The binder covers a surface of a PTS EIIA type-1 domain-containing protein from Lactobacillaceae where strands and neighbouring loops expose hydrophobic side chains, with charged and polar groups around them. The binder is a nanobody, and residues are numbered sequentially along each chain, not by an antibody scheme. None of these binders has been made or assayed, so every structure and outcome is a prediction.

Target sequence: MFGFKKKSAESELKAPAAGKIIELAETKDPVFSTGAMGQGFGLDPTDGTIYAPISGTVSVVADTKHAIGIQTGDGLEVLLHLGIDTVELKGQFFELDVSKGQKVSASDRLGSMDLEQIKSKGYETTIMTVVTNSADKGIEVVPEPGTIEAGQTAAHLNQS

Starting nanobody: QVQLQESGGGLVQAGGSLRLSCTASGRTSSINAMGWFRQAPGKDREFVAAIYLRGGFTDNAGSVKGRFTISRDNAKNTVYLQMNSLKPEDTAVYYCAASRRYLAATAEEFDYWGQGTQVTVSS

Folding the sequences together gives this model.
Amino acid sequence: MFGFKKKSAESELKAPAAGKIIELAETKDPVFSTGAMGQGFGLDPTDGTIYAPISGTVSVVADTKHAIGIQTGDGLEVLLHLGIDTVELKGQFFELDVSKGQKVSASDRLGSMDLEQIKSKGYETTIMTVVTNSADKGIEVVPEPGTIEAGQTAAHLNQS
Amino acid sequence: QVQLQESGGGLVQAGGSLRLSCTASGRTSSINAMGWFRQAPGKDREFVAAIYLRGGFTDNAGSVKGRFTISRDNAKNTVYLQMNSLKPEDTAVYYCAASRRYLAATAEEFDYWGQGTQVTVSS
Repeated sequence: MFGFKKKSAESELKAPAAGKIIELAETKDPVFSTGAMGQGFGLDPTDGTIYAPISGTVSVVADTKHAIGIQTGDGLEVLLHLGIDTVELKGQFFELDVSKGQKVSASDRLGSMDLEQIKSKGYETTIMTVVTNSADKGIEVVPEPGTIEAGQTAAHLNQS
Repeated sequence: QVQLQESGGGLVQAGGSLRLSCTASGRTSSINAMGWFRQAPGKDREFVAAIYLRGGFTDNAGSVKGRFTISRDNAKNTVYLQMNSLKPEDTAVYYCAASRRYLAATAEEFDYWGQGTQVTVSS
């Protein structure tokens, strides 16, 4: 079976930033860490440039610029959440280069977060990447923990 | 079995303000997103704003960004749309909508709908 599993654009999530991939349960966000928002992974970024983890259409752009939703062609709903409790920053220290309705490819640049300023205000910069409808789609998200560059495979999407 | 009831519509002069309310009742524990759509005569419903209850953030359509604010009163299962700097182009029936999904952006992704409230902005 090795080498003949499903190979589609929706079989992987790419790293949205350079940094360290961690299990979602290890993040300090009490909602995401329990899986309440779906299966996914955390990333502790070393660089603030943010890239699309998957190809699709931008479906959600938070008014406070800390969260982006992407809907894939096969109906996965992927949320990229930049930092923990960062809605409280009211859009400060985030720049987004995309808008609702825009098509993106995996590893396209989405914008940036100012890691130093966010940390200086007392916020964690951990990025959560989750498939919010993973249960409905029968998808298991299997992260590859460890140090990673943006655009490399961060997690595999398996049919359960 | 979720019911949504809008209120607060009416006639207002350009540059004025209105606040719409939407109260949810019934089996509301399954609701993870609430929002507002609007429909002008002869046009399709268009997204106005949403609040994502689990994520705790909002999304406004570009045409209303900076003028409209969606907010929630958790204790009353009520969402509000504060509409400032109203323009004649904002004239429409405004519909409250709710979704069981954590994220919902299109009308097809909302499961429950109110009956609508008319907003008319005169020049």

At the start, the binder's CDR2 lies against target V60, A62, H66 and A67 and hydrogen-bonds to D63, as does binder framework residue N60. CDR3 reaches target A36, M37, E77, L79 and T132. Each candidate is built from and compared with the template, meaning the best design so far. All mutations are in the binder.

## Candidate 1: R101S and Y102W

Q: In CDR3, R101 forms a salt bridge with target E77. Y102 rests against target A36, M37 and T132 and hydrogen-bonds to the A36 backbone. What do R101S and Y102W do together?

A: The pair is predicted to be neutral, so the template stays. S101 hydrogen-bonds to E77, and W102 keeps the tyrosine's packing without its hydrogen bond. Binder E109 gains a hydrogen bond to target Q71. The old polar contacts seem replaceable, although a gain at one position could hide a loss at the other.

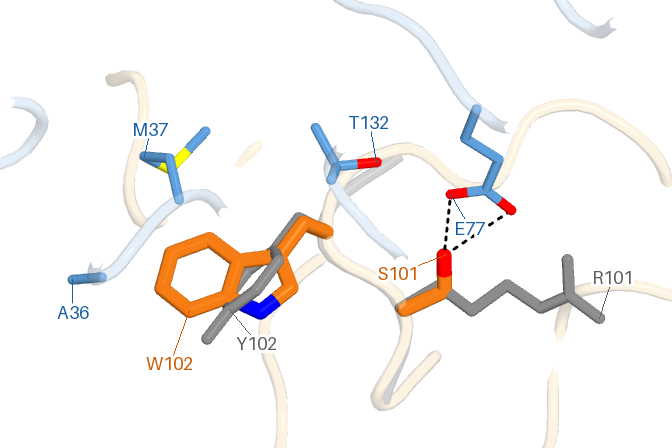
R101S and Y102W near target A36, M37, E77 and T132, with old side chains gray, new ones orange and target residues blue. Each close-up shows one of several predicted models, with close polar atoms joined by dashes; the discussion ignores those that don't recur across predictions.

## Candidate 2: F57P

Q: The ring of F57 in CDR2 sits against target V60, A62, H66 and A67. How does F57P fare?

A: It is a far poorer predicted binder and is discarded. The model cannot place it reliably on the target, so there are no new contacts to read. Proline probably fails to cover the same surface, and it may also distort the backbone next to the residues that hold target D63.

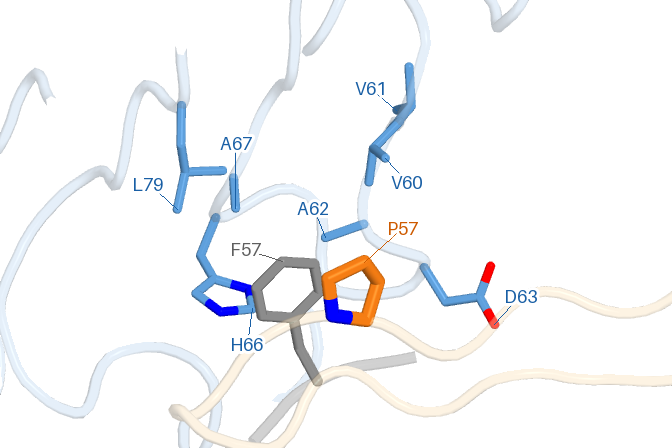
F57P beside target V60, A62, H66 and A67.

## Candidate 3: D59N

Q: Binder D59, in CDR2, forms a salt bridge with target K100. It also makes a backbone hydrogen bond to target D63, whose negative charge lies close to its own. What is the net effect of D59N?

A: The candidate is predicted to bind more weakly and is set aside. N59 keeps the backbone hydrogen bond and touches target V60, but the salt bridge is gone. In this template, the attraction to K100 apparently outweighs relief from the like charge.

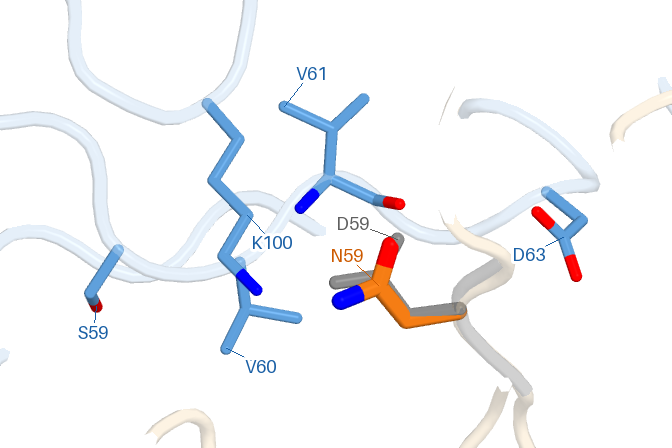
D59N with target V60, D63 and K100.

## Candidate 4: Y52F and T58N

Q: In CDR2, Y52 leans on target V60. T58 pairs backbone to backbone with target D63 and makes a further hydrogen bond to it. What follows from Y52F with T58N?

A: The result is inferior by the score, and neither mutation is kept. F52 still meets V60, but N58 retains only the backbone pairing, and binder D59 loses its backbone hydrogen bond to D63. A thinner network around D63 is the likely cost, though the two mutations are not tested separately.

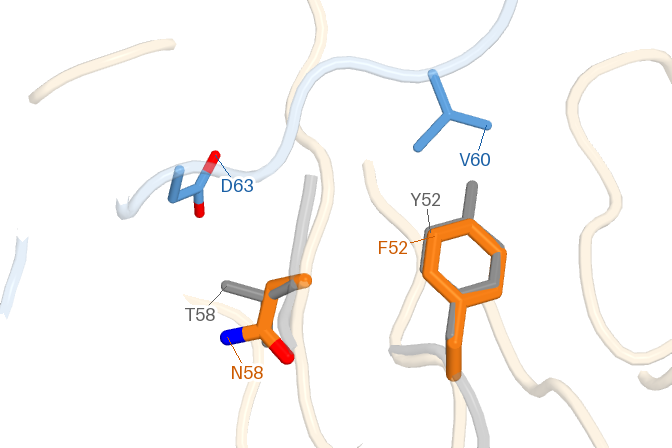
Y52F and T58N next to target V60 and D63.

## Candidate 5: L103F

Q: L103 in CDR3 makes nonpolar contact with target L79 and T132. What happens with L103F?

A: It is predicted to be strongly deleterious, and leucine stays. No trustworthy binding arrangement emerges. Both side chains are hydrophobic, so shape is the likely issue: a larger, rigid ring may not fit where leucine does.

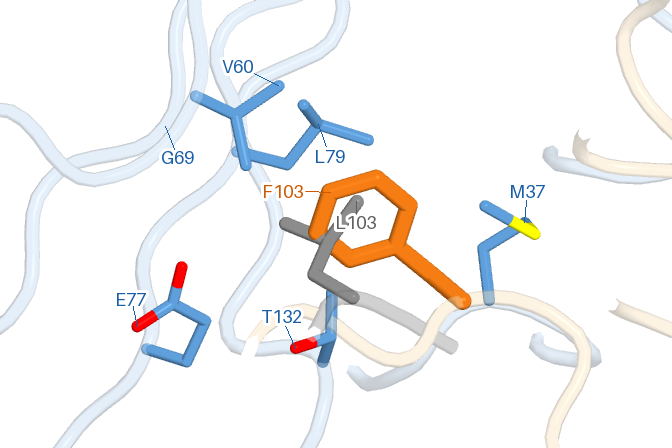
L103F among target M37, V60, L79 and T132.

## Candidate 6: F57Y and D59N

Q: F57Y adds a hydroxyl to the ring that covers target V60, A62, H66 and A67. D59N removes the charge paired with target K100. How does the combination compare with the template?

A: It is predicted to bind much more weakly and is dropped. Its position on the target is uncertain. D59N alone is a smaller setback, which suggests that tyrosine adds to the damage, perhaps by pushing a hydroxyl into a snug site. F57Y is not tried alone, however.

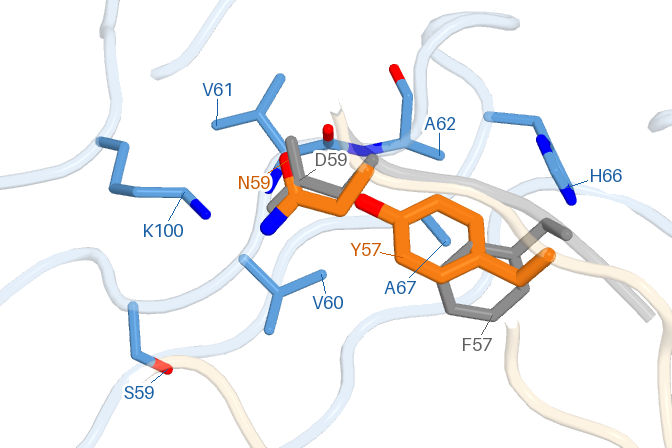
F57Y and D59N laid onto the template's pose, near target V60, A62, H66, A67 and K100.

## Candidate 7: R54K and E109Q

Q: R54 in CDR2 lies against target M37, while E109 in CDR3 sits near the like-charged target E77. What comes of R54K with E109Q?

A: This candidate is predicted to bind more tightly and becomes the template. K54 keeps the M37 contact, and Q109 hydrogen-bonds to target Q71. Swapping a carboxylate for a similarly sized amide plausibly removes repulsion from E77, but the gain belongs to the pair.

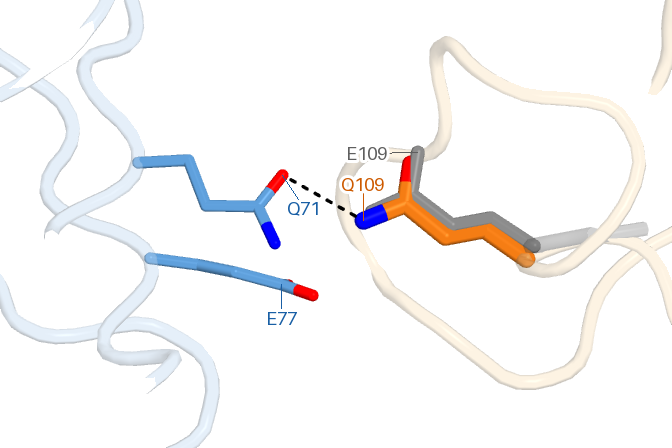
E109Q with target Q71 and E77.

## Candidate 8: L103K

Q: In the new template, L103 still lies against target L79 and T132, with the acidic E77 nearby. What is expected of L103K?

A: It is far inferior by the score and is not carried forward. The complex cannot be modelled with confidence. Burying a charge against L79 probably costs more than any attraction to E77 repays. Together with L103F, this suggests a site that is selective for both shape and nonpolar character.

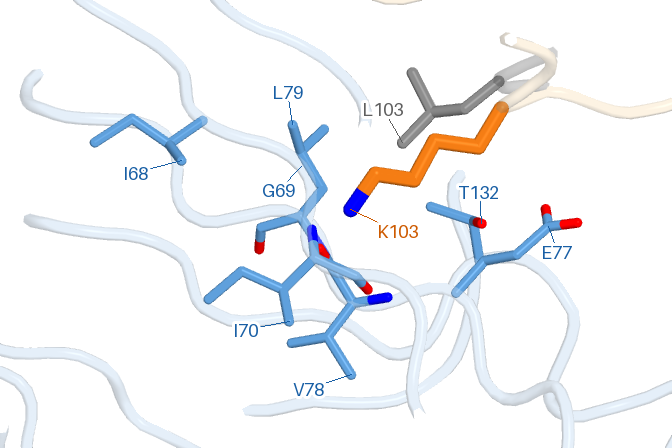
L103K laid onto the template's pose, near target E77, L79 and T132.

## Candidate 9: F57W and D59W

Q: F57 now touches target L79 as well as V60, A62, H66 and A67. D59 contacts target V60 and V61, hydrogen-bonds to the V61 backbone and bridges to K100, still close to D63. What do F57W and D59W bring?

A: They are predicted to be highly deleterious, leaving the template unchanged. The model finds no dependable way to seat this binder. Two bulky indoles may crowd a stretch of CDR2 that already runs close to the target, and the salt bridge is forfeited too. The blame cannot be divided between them.

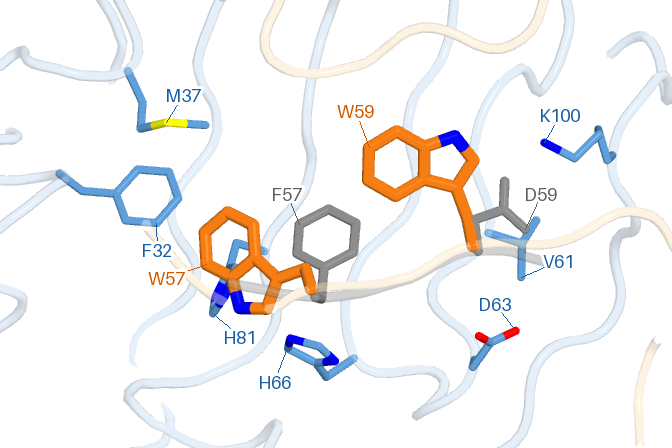
F57W and D59W laid onto the template's pose, near target V61, D63, H66 and K100.

## Candidate 10: Y102L

Q: Y102 covers target A36, M37 and T132 and hydrogen-bonds to the A36 backbone. How does Y102L change things?

A: It gives a better predicted binder, which takes over as the template. L102 touches M37 and T132 but gives up A36, and binder framework residue F47 loses contact with target K100. These contacts do not explain the gain. They do suggest that this spot needs neither a ring nor a hydroxyl.

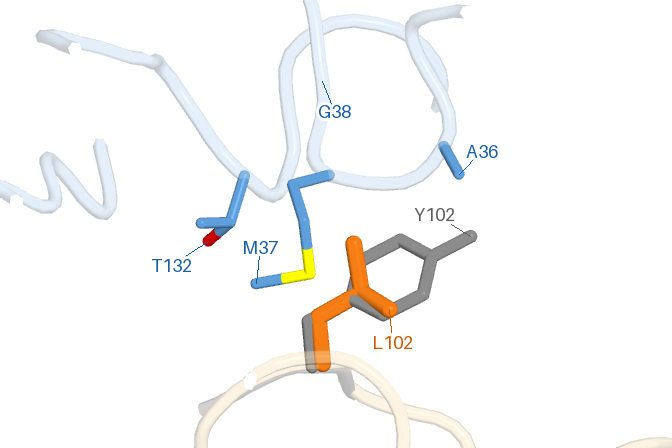
Y102L beside target A36, M37 and T132.

## Candidate 11: G56F and L102I

Q: G56 in CDR2 only grazes target V87, and L102 rests on target M37 and T132. What results from G56F with L102I?

A: Predicted binding is about the same, and the template is retained. F56 makes little more contact than glycine, while I102 keeps leucine's partners. Binder F47 and K54 pick up contacts with target K100 and M37 respectively, and F57 loses L79. The added ring seems to find little to cover, and the two leucine isomers appear to do similar work.

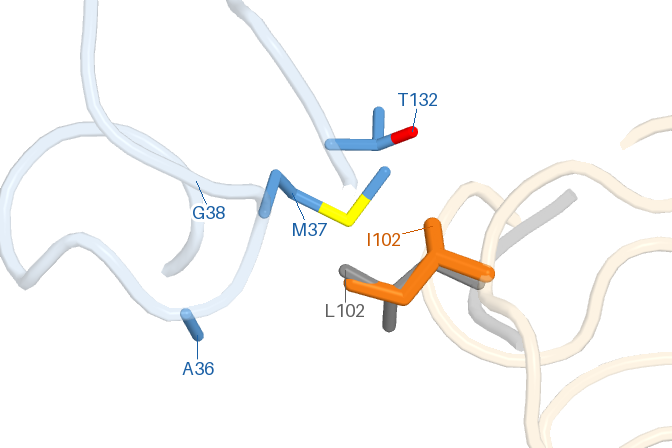
L102I with target A36, M37 and T132.

## Candidate 12: K54I and D59W

Q: In this template, K54 only brushes target V31, A36 and M37. D59 keeps its contacts with target V60 and V61 and its salt bridge to K100. What is the effect of K54I with D59W?

A: The candidate is predicted to bind far more weakly and is rejected. It has no reliably modelled interface. Both candidates carrying D59W fare badly, which points to excess bulk at 59, but each includes another mutation, so the case is circumstantial.

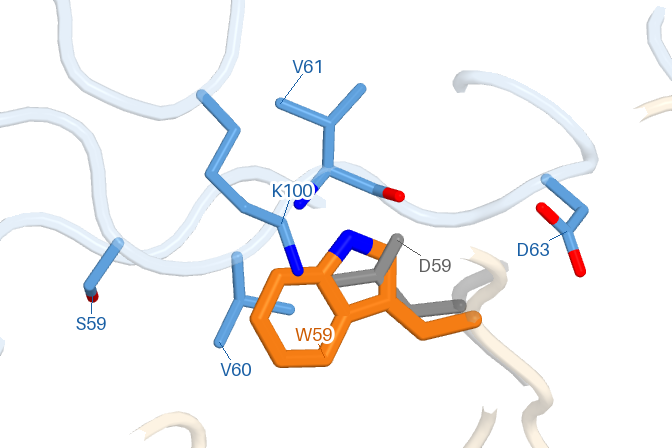
D59W laid onto the template's pose, near target V60, V61, D63 and K100.

## Candidate 13: G55L and D59S

Q: G55 in CDR2 makes only glancing contact with target M37. D59 hydrogen-bonds to the target V61 backbone and sits between the opposite charges of K100 and D63. How do G55L and D59S fare?

A: The pair is predicted to be beneficial, and both mutations enter the template. L55 reaches target F32, M37 and L79. S59 keeps a hydrogen bond to the V61 backbone and makes a backbone hydrogen bond to D63. Binder F47 and A105 engage target K100, the latter by a backbone hydrogen bond, while K54 settles against M37 and L103 loses T132.

The new hydrophobic contact and the alternative hold on K100 may more than repay the salt bridge, whose loss seemed costly in D59N. Neither mutation is isolated, so serine need not be an improvement by itself.

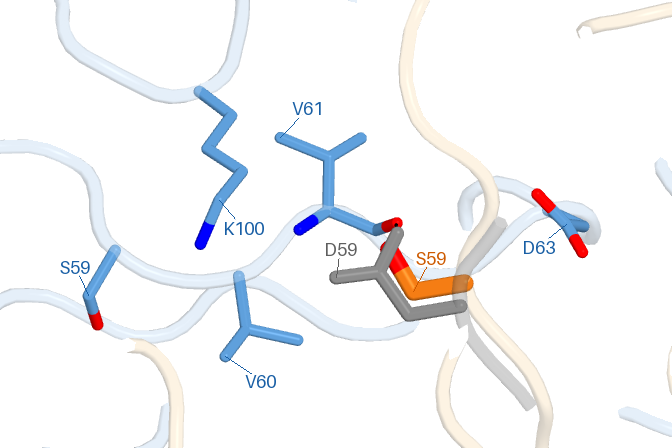
D59S with target V60, V61, D63 and K100.

## Candidate 14: K54E and Q109R

Q: K54 lies along target M37, and Q109 hydrogen-bonds to target Q71, near E77. What happens when K54E reverses one charge and Q109R adds another?

A: The outcome is far inferior by the score, so the template stands. E54 still touches M37, and R109 keeps the Q71 hydrogen bond while contacting E77 and forming a salt bridge with it. Binder L103 regains T132, and A105 loses contact with target S59. The contacts do not account for so large a drop. A carboxylate may be unwelcome beside M37, or arginine may compete with binder R101 for E77.

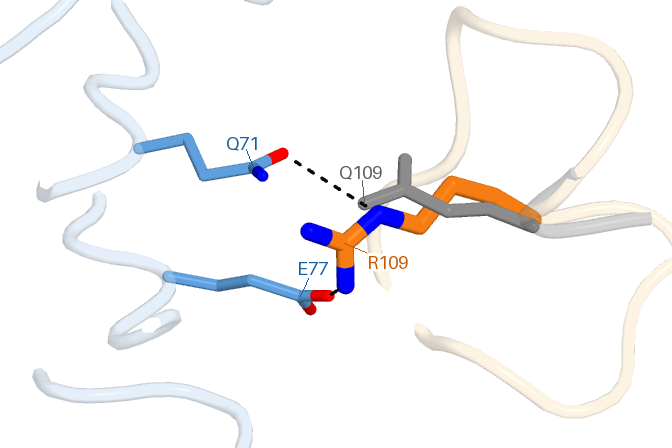
Q109R with target Q71 and E77.

## Candidate 15: L55I

Q: L55 nestles against target F32, M37 and L79. What does moving its branch point, through L55I, do?

A: It is predicted to be neutral, and leucine is kept. I55 holds F32 and M37 but loses L79, while binder L103 regains target T132. This patch appears to accept either aliphatic shape.

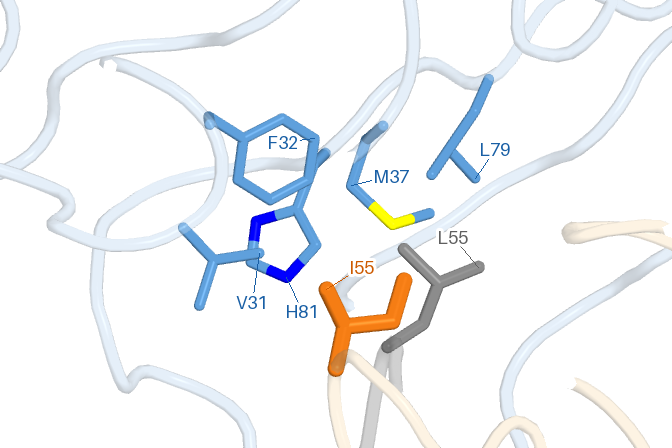
L55I among target F32, M37 and L79.

## The resulting design

Candidate 13 is the best design overall, carrying R54K, G55L, D59S, Y102L and E109Q. It is a far better predicted binder than the starting nanobody, and its interface is modelled with confidence.

Final nanobody: QVQLQESGGGLVQAGGSLRLSCTASGRTSSINAMGWFRQAPGKDREFVAAIYLKLGFTSNAGSVKGRFTISRDNAKNTVYLQMNSLKPEDTAVYYCAASRRLLAATAEQFDYWGQGTQVTVSS

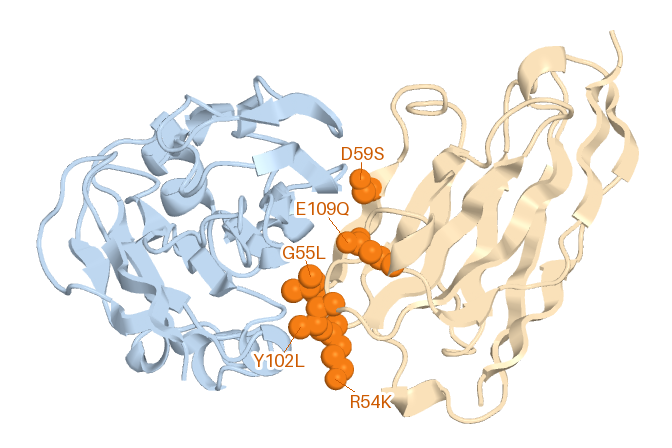
The whole final complex, with the target pale blue, the binder pale orange and the side chains that differ from the start as orange spheres.

## What this target wants

The predictions favor a hydrophobic core of well-fitted side chains. Binder F57 covers target V60, A62, H66 and A67, and L103 meets V60 and L79; every candidate that replaces either fares much worse. Binder Y52 adds to the contact with V60. Positions 55 and 102, on either side of target M37, suit leucine and appear to tolerate isoleucine.

Around this core, the predictions favor keeping the hydrogen bonds from binder T58, S59 and N60 to target D63. A small polar residue at 59 works alongside L55, with binder F47 and A105 engaging target K100. Neutral glutamine at 109 hydrogen-bonds to target Q71 and does well together with lysine at 54. Binder R101 pairs with target E77, though that salt bridge may be replaceable.

The predictions argue against proline at 57 and against a ring or a positive charge at 103. Less directly, they disfavor larger aromatics at 57, tryptophan at 59, and the pairs Y52F with T58N and K54E with Q109R. Removing the charge at 59 with nothing to compensate also looks costly, yet an added salt bridge is no assurance of tighter predicted binding.